The binder covers a surface of helices and loops on its target, a DJ-1/PfpI domain-containing protein, where aromatic side chains lie among polar and acidic ones. All structures and outcomes here are computed, not measured, and may be mistaken.

Target sequence: MFTLKAMLPMLRKQLGAPIIKSRSLQTSAMLHKHVAVVLSGCGVYDGTEVHESSAILVHLSRAEAEVSIFAPDKPQTETTNHLNGETSKSERNVLEESARIARGKIQPLSDLKAGEFDAVIFPGGFGAAKNLSSFYTDGPSMSVDKDVQRVLKDFHTAKKPIGLCCIAPVLAAKVISGCEVTVGSDKEENGKWPHYQAAGAVNAMGAKHVIKSASESHVDSTNKIVTTPAFMCDTAFHIIFDGIGTMVKGVLKLV

Starting binder, a helical miniprotein of 92 residues: SAAEELREDLLIALDFRESIFLVEIRHRIRSAREQGRYTPEQRRRVERALRDYEDALRAIQARYPDNSDPARLVAERIAALAELRRAVDRTL

This is the structural model for those sequences.
């Protein structure tokens, strides 16, 4: 029964109907919050961490939030073969790769206007350190992508909450002076925290690192910044998923 | 001082970059040992990761004048990597 002929009446009705979706979603405070999600590619080594972005989208969906997805429209800094860890010479575009996660429903980051959203969330992955900033090569002396810097400043100035996980909190540490963020532990723990040195970078950039487990998040209520370690911790997928859930809930509570 | 800040920032950047390499190389070595031996392909993957990281360190070193303190800090990391390469060669 799933044929074009059987579907045609419904498709004709959809083509003729006005698009009033946004108006019905704005009728009261009980309606959906609108959250922007900023991606940095597709894949942990050269883009957005797929499981972290998926977890963010699932938790936002369970909370009945309306989501719009953004990424920079620019060349990807490098391409990594995820099977063997080798750098590939294949040229990719950050926005095009991010569209794989967004199922094609994505806009250039230059189009993100903070006035249209209640909150913004940045998943991790080394794309945050390679494409959204130069943290991967420059550490605390990094520069931040101009649109990423603008988005962070605009949401912060508007007193709208910002969520970040994994390595992405270094973006807030650089742009929002004196903010409190977590990237997990500041000490090695038998392989559990292989990137614990990132905590020192947070402090070196003039932010304040707070120690948290992968199941927890940290709320900087003054700056409205919520962070969680995610895959900075070498642990099970469901622990990462639930910890990201606490960050998403914390962000939505601050709206 | 500015010189102390540059040294500290470089050390943080080098430590973070190295942590990513160490995670990668330990996983490749652990996987091979759990299988009971190294295949030629596993050996090549380990050797490639070592070479690629050395090349990255030398590219960072090239940004600084010869015999400068930053260049010496990177040289210490390259020397430590050479020790790891020798240990890998004895095992694989």

Substitutions are always in the binder. Each design is built from and compared with the reference, the best design so far, initially the starting binder.

Problem 1. How do D9->S and E24->Q alter the way the binder recognises the target?

Solution. Predicted recognition improves greatly, and this design becomes the reference. On helix 1, S9 keeps the hydrogen bond to target S141 but leaves P140. Q24 rests against target Y45, whereas E24 only grazed N84 and G85. Shedding negative charge may suit a surface bearing acidic residues, though neither substitution is tested alone.

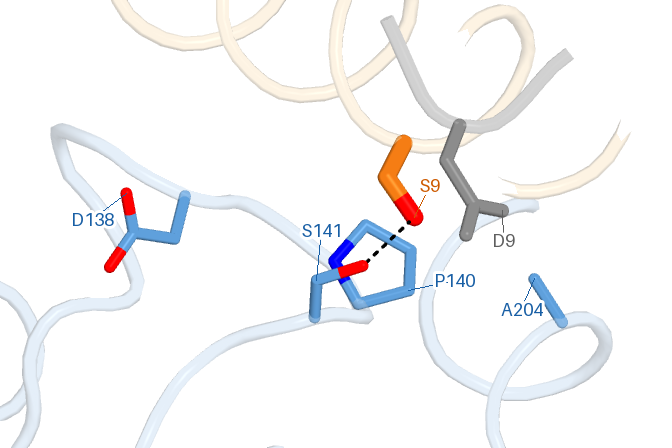
D9->S, with the old side chain gray, the new one orange, and target D138, P140 and S141 blue. Only one of the repeated predictions is pictured each time, with dashes for its possible hydrogen bonds; some don't hold up in repeat predictions, and the text doesn't count them.

Problem 2. How do F16->Y and R17->M alter the interaction between binder and target?

Solution. The predicted interaction is diminished, so the reference stands. Y16 reaches target H195 but loses F126 and A129. M17 still touches target Y136, without arginine's hydrogen bonds. Either those lost bonds or a hydroxyl in a largely nonpolar pocket could be responsible.

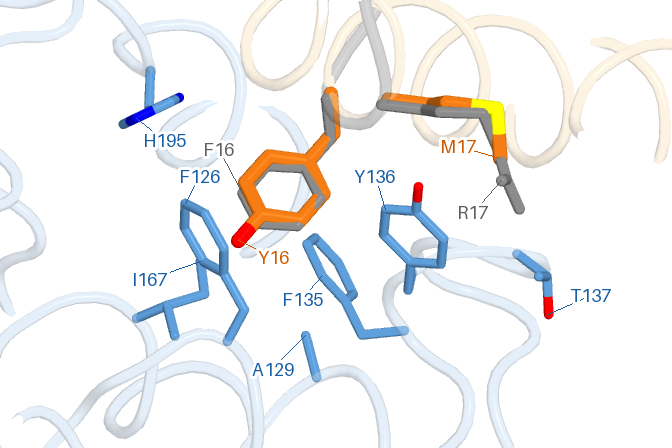
F16->Y and R17->M with target F126, A129, Y136 and H195.

Problem 3. Before I order I12->V, I20->L and Q24->W, do they hurt binding?

Solution. Yes, predicted binding suffers, and none is kept. V12 retains target P140 and A201, but L20 loses target H195, and binder R17 loses its bond to the target backbone. W24 spreads from target Y45 across H82 to G85, so a wider footprint does not guarantee a better design.

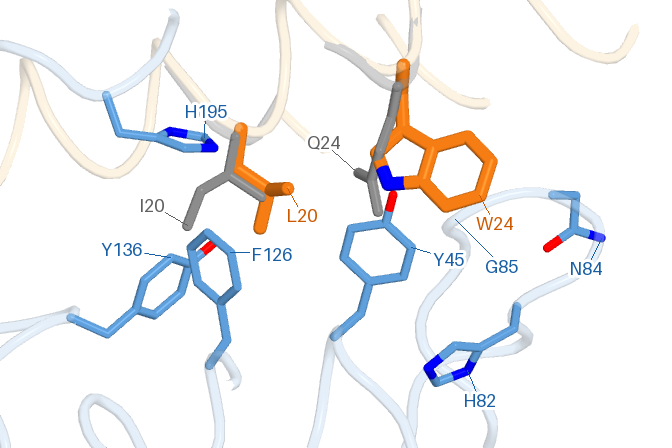
I20->L and Q24->W with target Y45, H82, F126 and H195.

Problem 4. What do D15->A and E47->D do to recognition?

Solution. Modelled recognition improves, and both join the reference. A15 lies against target Q197, as the aspartate did, while position 47 on helix 2 makes no lasting contact either way. The contacts do not explain the gain, although alanine may help by favoring a helix.

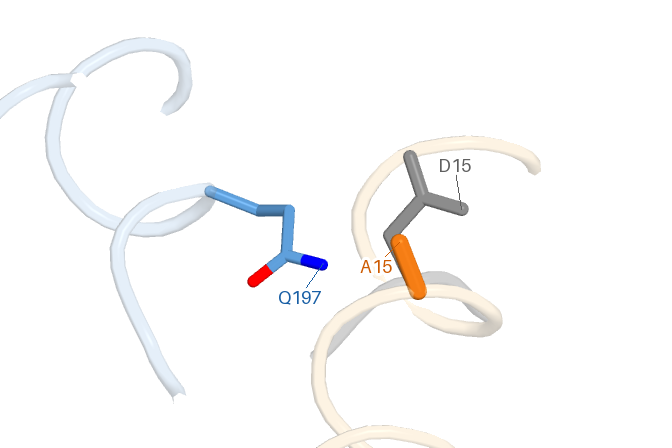
D15->A beside target Q197.

Problem 5. How does the interaction respond to R17->V and R48->D?

Solution. The computed interaction is greatly diminished, and both are dropped. V17 touches target Y136 without hydrogen bonding to it. On helix 2, D48 replaces a salt bridge to target E86 with a like-charge pairing. Repulsion is a plausible cause, and valine's poor fit to helices may add to it.

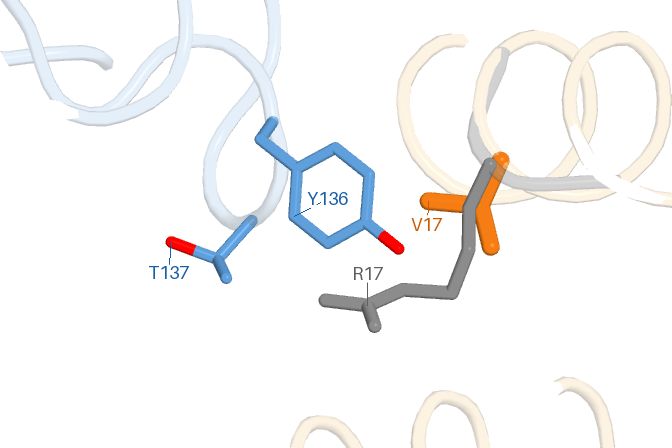
R17->V beside target Y136 and T137.

Problem 6. Would ordering R28->L, L81->G and D89->N cost any binding?

Solution. No, they are predicted to help, and this becomes the reference. On helix 3, N89 hydrogen bonds to target E86 and the backbone of N84, where D89 had no steady contact. L28 gives up arginine's bond to that backbone, and position 81 stays off the interface. Binder R30 gains a salt bridge to target D234, while binder R48 loses its bridge to target E86. A neutral amide probably suits this acidic loop, but the credit cannot be divided.

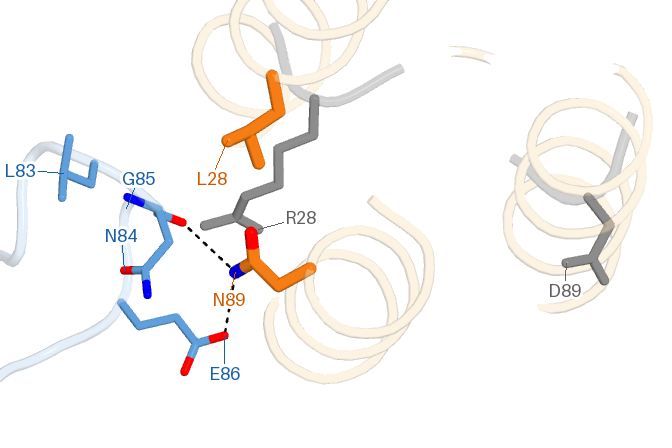
R28->L and D89->N with target L83, N84, G85 and E86.

Problem 7. How do I12->T and R17->A affect recognition?

Solution. Predicted recognition is about the same, so the reference stays. T12 keeps target P140 and A201, and A17 still touches target Y136. In this reference R17 no longer hydrogen bonds to that tyrosine, which may explain why its long side chain is dispensable.

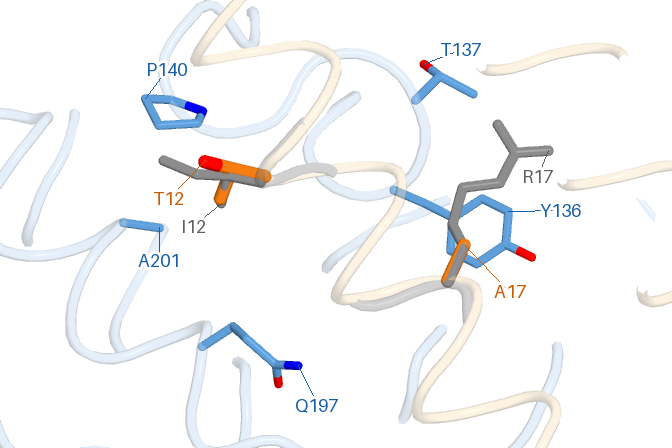
I12->T and R17->A with target Y136, P140 and A201.

Problem 8. What happens to the interaction with E4->A, L6->R and L28->R?

Solution. The modelled interaction is essentially unaltered, and none is adopted. Binder positions 4 and 6 make no lasting contact before or after. R28, like the leucine, only brushes target L83 and N84, without recovering its earlier hydrogen bond.

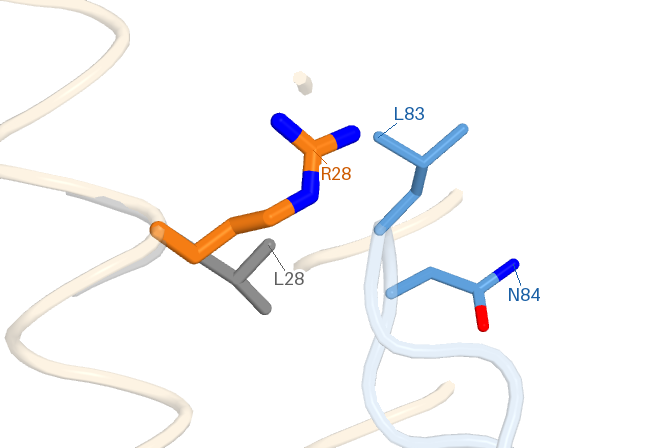
L28->R beside target L83 and N84.

Problem 9. Before S9->V and R17->Q go on the order sheet, do they hurt binding?

Solution. Yes, binding is expected to suffer, and the reference holds. V9 touches target P140 and S141 but lacks the hydroxyl that bonded to the side chain and backbone of S141. Q17 gains a bond to the backbone of target Y136, making the lost serine the likelier cause.

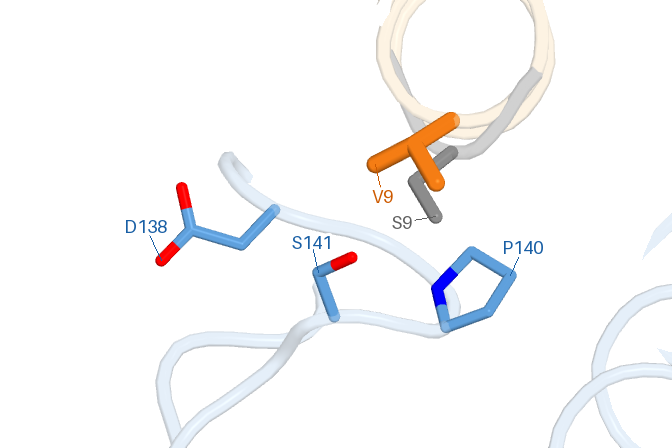
S9->V with target D138, P140 and S141.

Problem 10. How does recognition change with F16->W and L28->V?

Solution. Predicted recognition worsens, and neither is kept. W16 meets the same target residues as phenylalanine, but binder A13 loses target D138 and binder I20 loses target Y45. The larger ring may nudge the helix out of place. V28 gives up only a glancing contact.

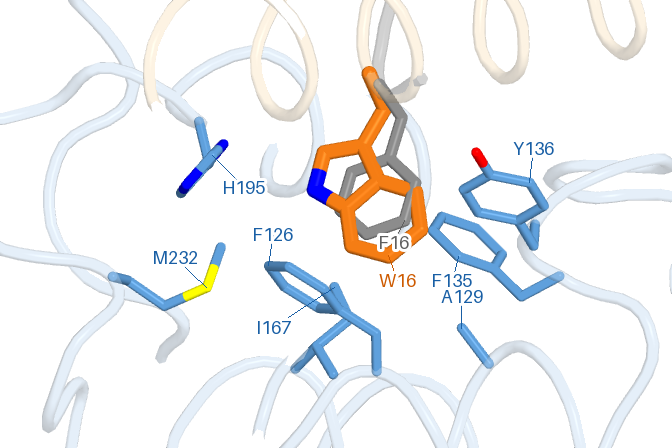
F16->W among target F126, F135, Y136, I167 and H195.

Problem 11. How do F16->S and L28->K alter the interaction?

Solution. The predicted interaction is greatly diminished, and the reference remains. F16 filled the pocket formed by target F126, A129, F135, Y136, I167 and H195, whereas S16 scarcely reaches F135. Binder position 28 stays marginal, so the emptied pocket probably accounts for most of the loss.

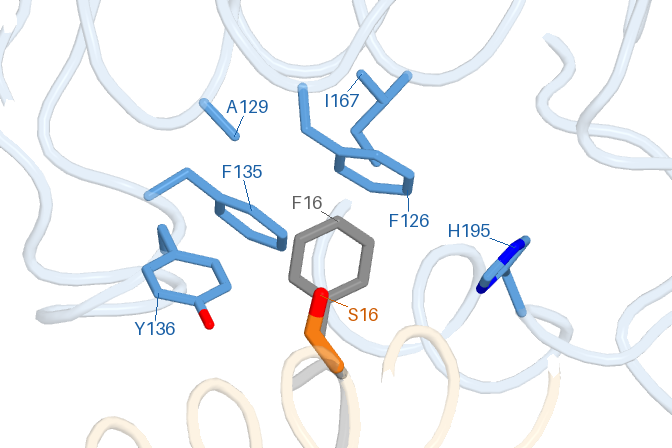
F16->S among target F126, A129, F135, Y136 and I167.

Problem 12. If I order I20->W, V23->T and R85->N, does binding suffer?

Solution. Yes, computed binding weakens, so all are dropped. W20 gains target F231 and a hydrogen bond to H195 but leaves Y45 and Y136. T23 only skims target P194, where valine sat firmly. On helix 3, N85 bonds to the backbone of target N84 instead of G85, and binder N89 loses its bond to target E86. The new contacts apparently fail to replace the old fit.

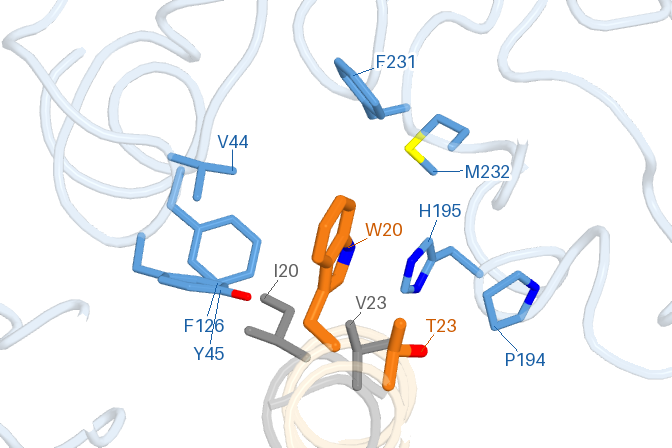
I20->W and V23->T with target Y45, P194, H195 and F231.

Problem 13. How do F16->R and R30->Y alter recognition?

Solution. Predicted recognition worsens sharply, and neither is kept. The binder cannot be placed reliably, so its new contacts are unknown. Putting a charge into the nonpolar pocket is probably costly, and tyrosine cannot reproduce the salt bridge from binder R30 to target D234.

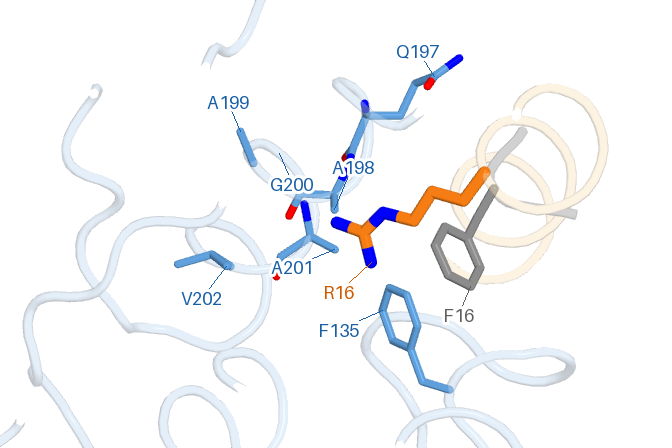
F16->R laid onto the reference's pose, with target F135, Q197 and A201.

Problem 14. What do R17->W and S19->L do to the interaction?

Solution. The modelled interaction is greatly diminished, and the reference stands. Again there is no trustworthy pose to interpret. Leucine cannot supply serine's hydrogen bond to target H195, and tryptophan may crowd target Y136, but both explanations are inferences.

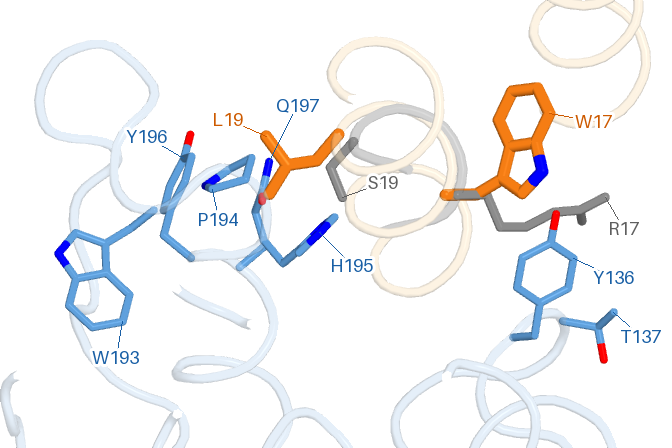
S19->L and R17->W laid onto the reference's pose, with target Y136, P194 and H195.

Problem 15. Before I order L10->I and S19->M, do they harm binding?

Solution. Yes, predicted binding suffers, and both are set aside. Binder position 10 remains peripheral. M19 lies against target P194 and H195 without serine's hydrogen bond, while binder I12 and A15 lose target A201 and Q197, respectively. This suggests that position 19 suits a small polar residue.

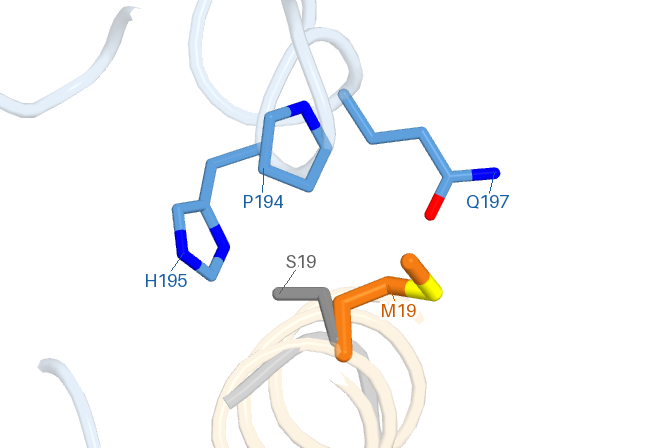
S19->M with target P194, H195 and Q197.

Problem 16. What becomes of recognition with A13->H and Q24->T?

Solution. Computed recognition is far worse, and neither is adopted. Alanine sat against target T137 and D138, whereas H13 spans Y136 to G139 and bonds to the backbone there. Yet binder S9 loses its backbone bond to target S141, binder F16 loses target Y136, and binder I20 loses target Y45, which T24 now hardly reaches. Histidine may wedge the helix away, though the shorter residue at 24 could also contribute.

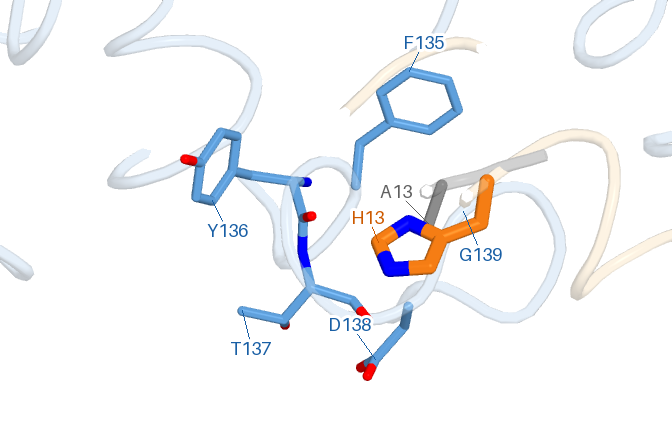
A13->H with target Y136, T137, D138 and G139.

Problem 17. How do R17->Q and L28->R alter the interaction?

Solution. They leave the predicted interaction about the same, and the reference is retained. Q17 adds a bond to the backbone of target Y136 without evident benefit, and R28 only grazes target L83 and N84. Glutamine's acceptability here strengthens the suspicion that S9->V caused the decline in design 9.

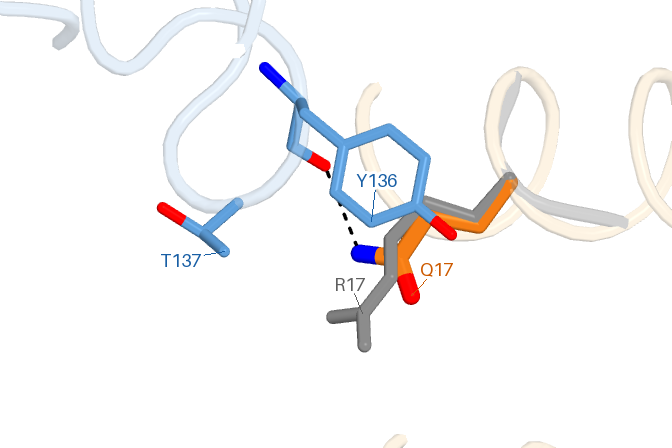
R17->Q beside target Y136 and T137.

The best overall is design 6, predicted to be far better than the start. It carries D9->S, D15->A, E24->Q, R28->L, E47->D, L81->G and D89->N.

Final sequence: SAAEELRESLLIALAFRESIFLVQIRHLIRSAREQGRYTPEQRRRVDRALRDYEDALRAIQARYPDNSDPARLVAERIAAGAELRRAVNRTL

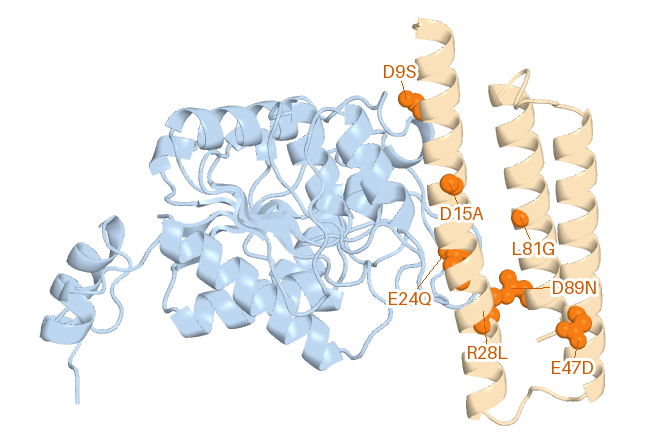
The final complex, with the target pale blue, the binder pale orange, and side chains that differ from the start as orange spheres.

The predictions favor an interface carried by helix 1, although substitutions came in groups and each preference is inferred. At its centre are phenylalanine at binder position 16, filling the aromatic pocket, and isoleucine at 20, between target Y45, F126, Y136 and H195. Around them, the favored binder has modest branched residues at 12 and 23, alanines at 13 and 15, serines at 9 and 19 bonding to target S141 and H195, and glutamine at 24 against target Y45. At the edges, binder R26 and R30 pair with target D234, while binder R85 and N89 hold the target loop from N84 to E86.

Binder position 28 accepts leucine or arginine, and in the final setting 17 accepts arginine, alanine or glutamine. The predictions disfavor a smaller, larger or charged replacement at 16, extra bulk at 13, 19 or 20, loss of the serine hydrogen bonds, and an acidic side chain facing target E86.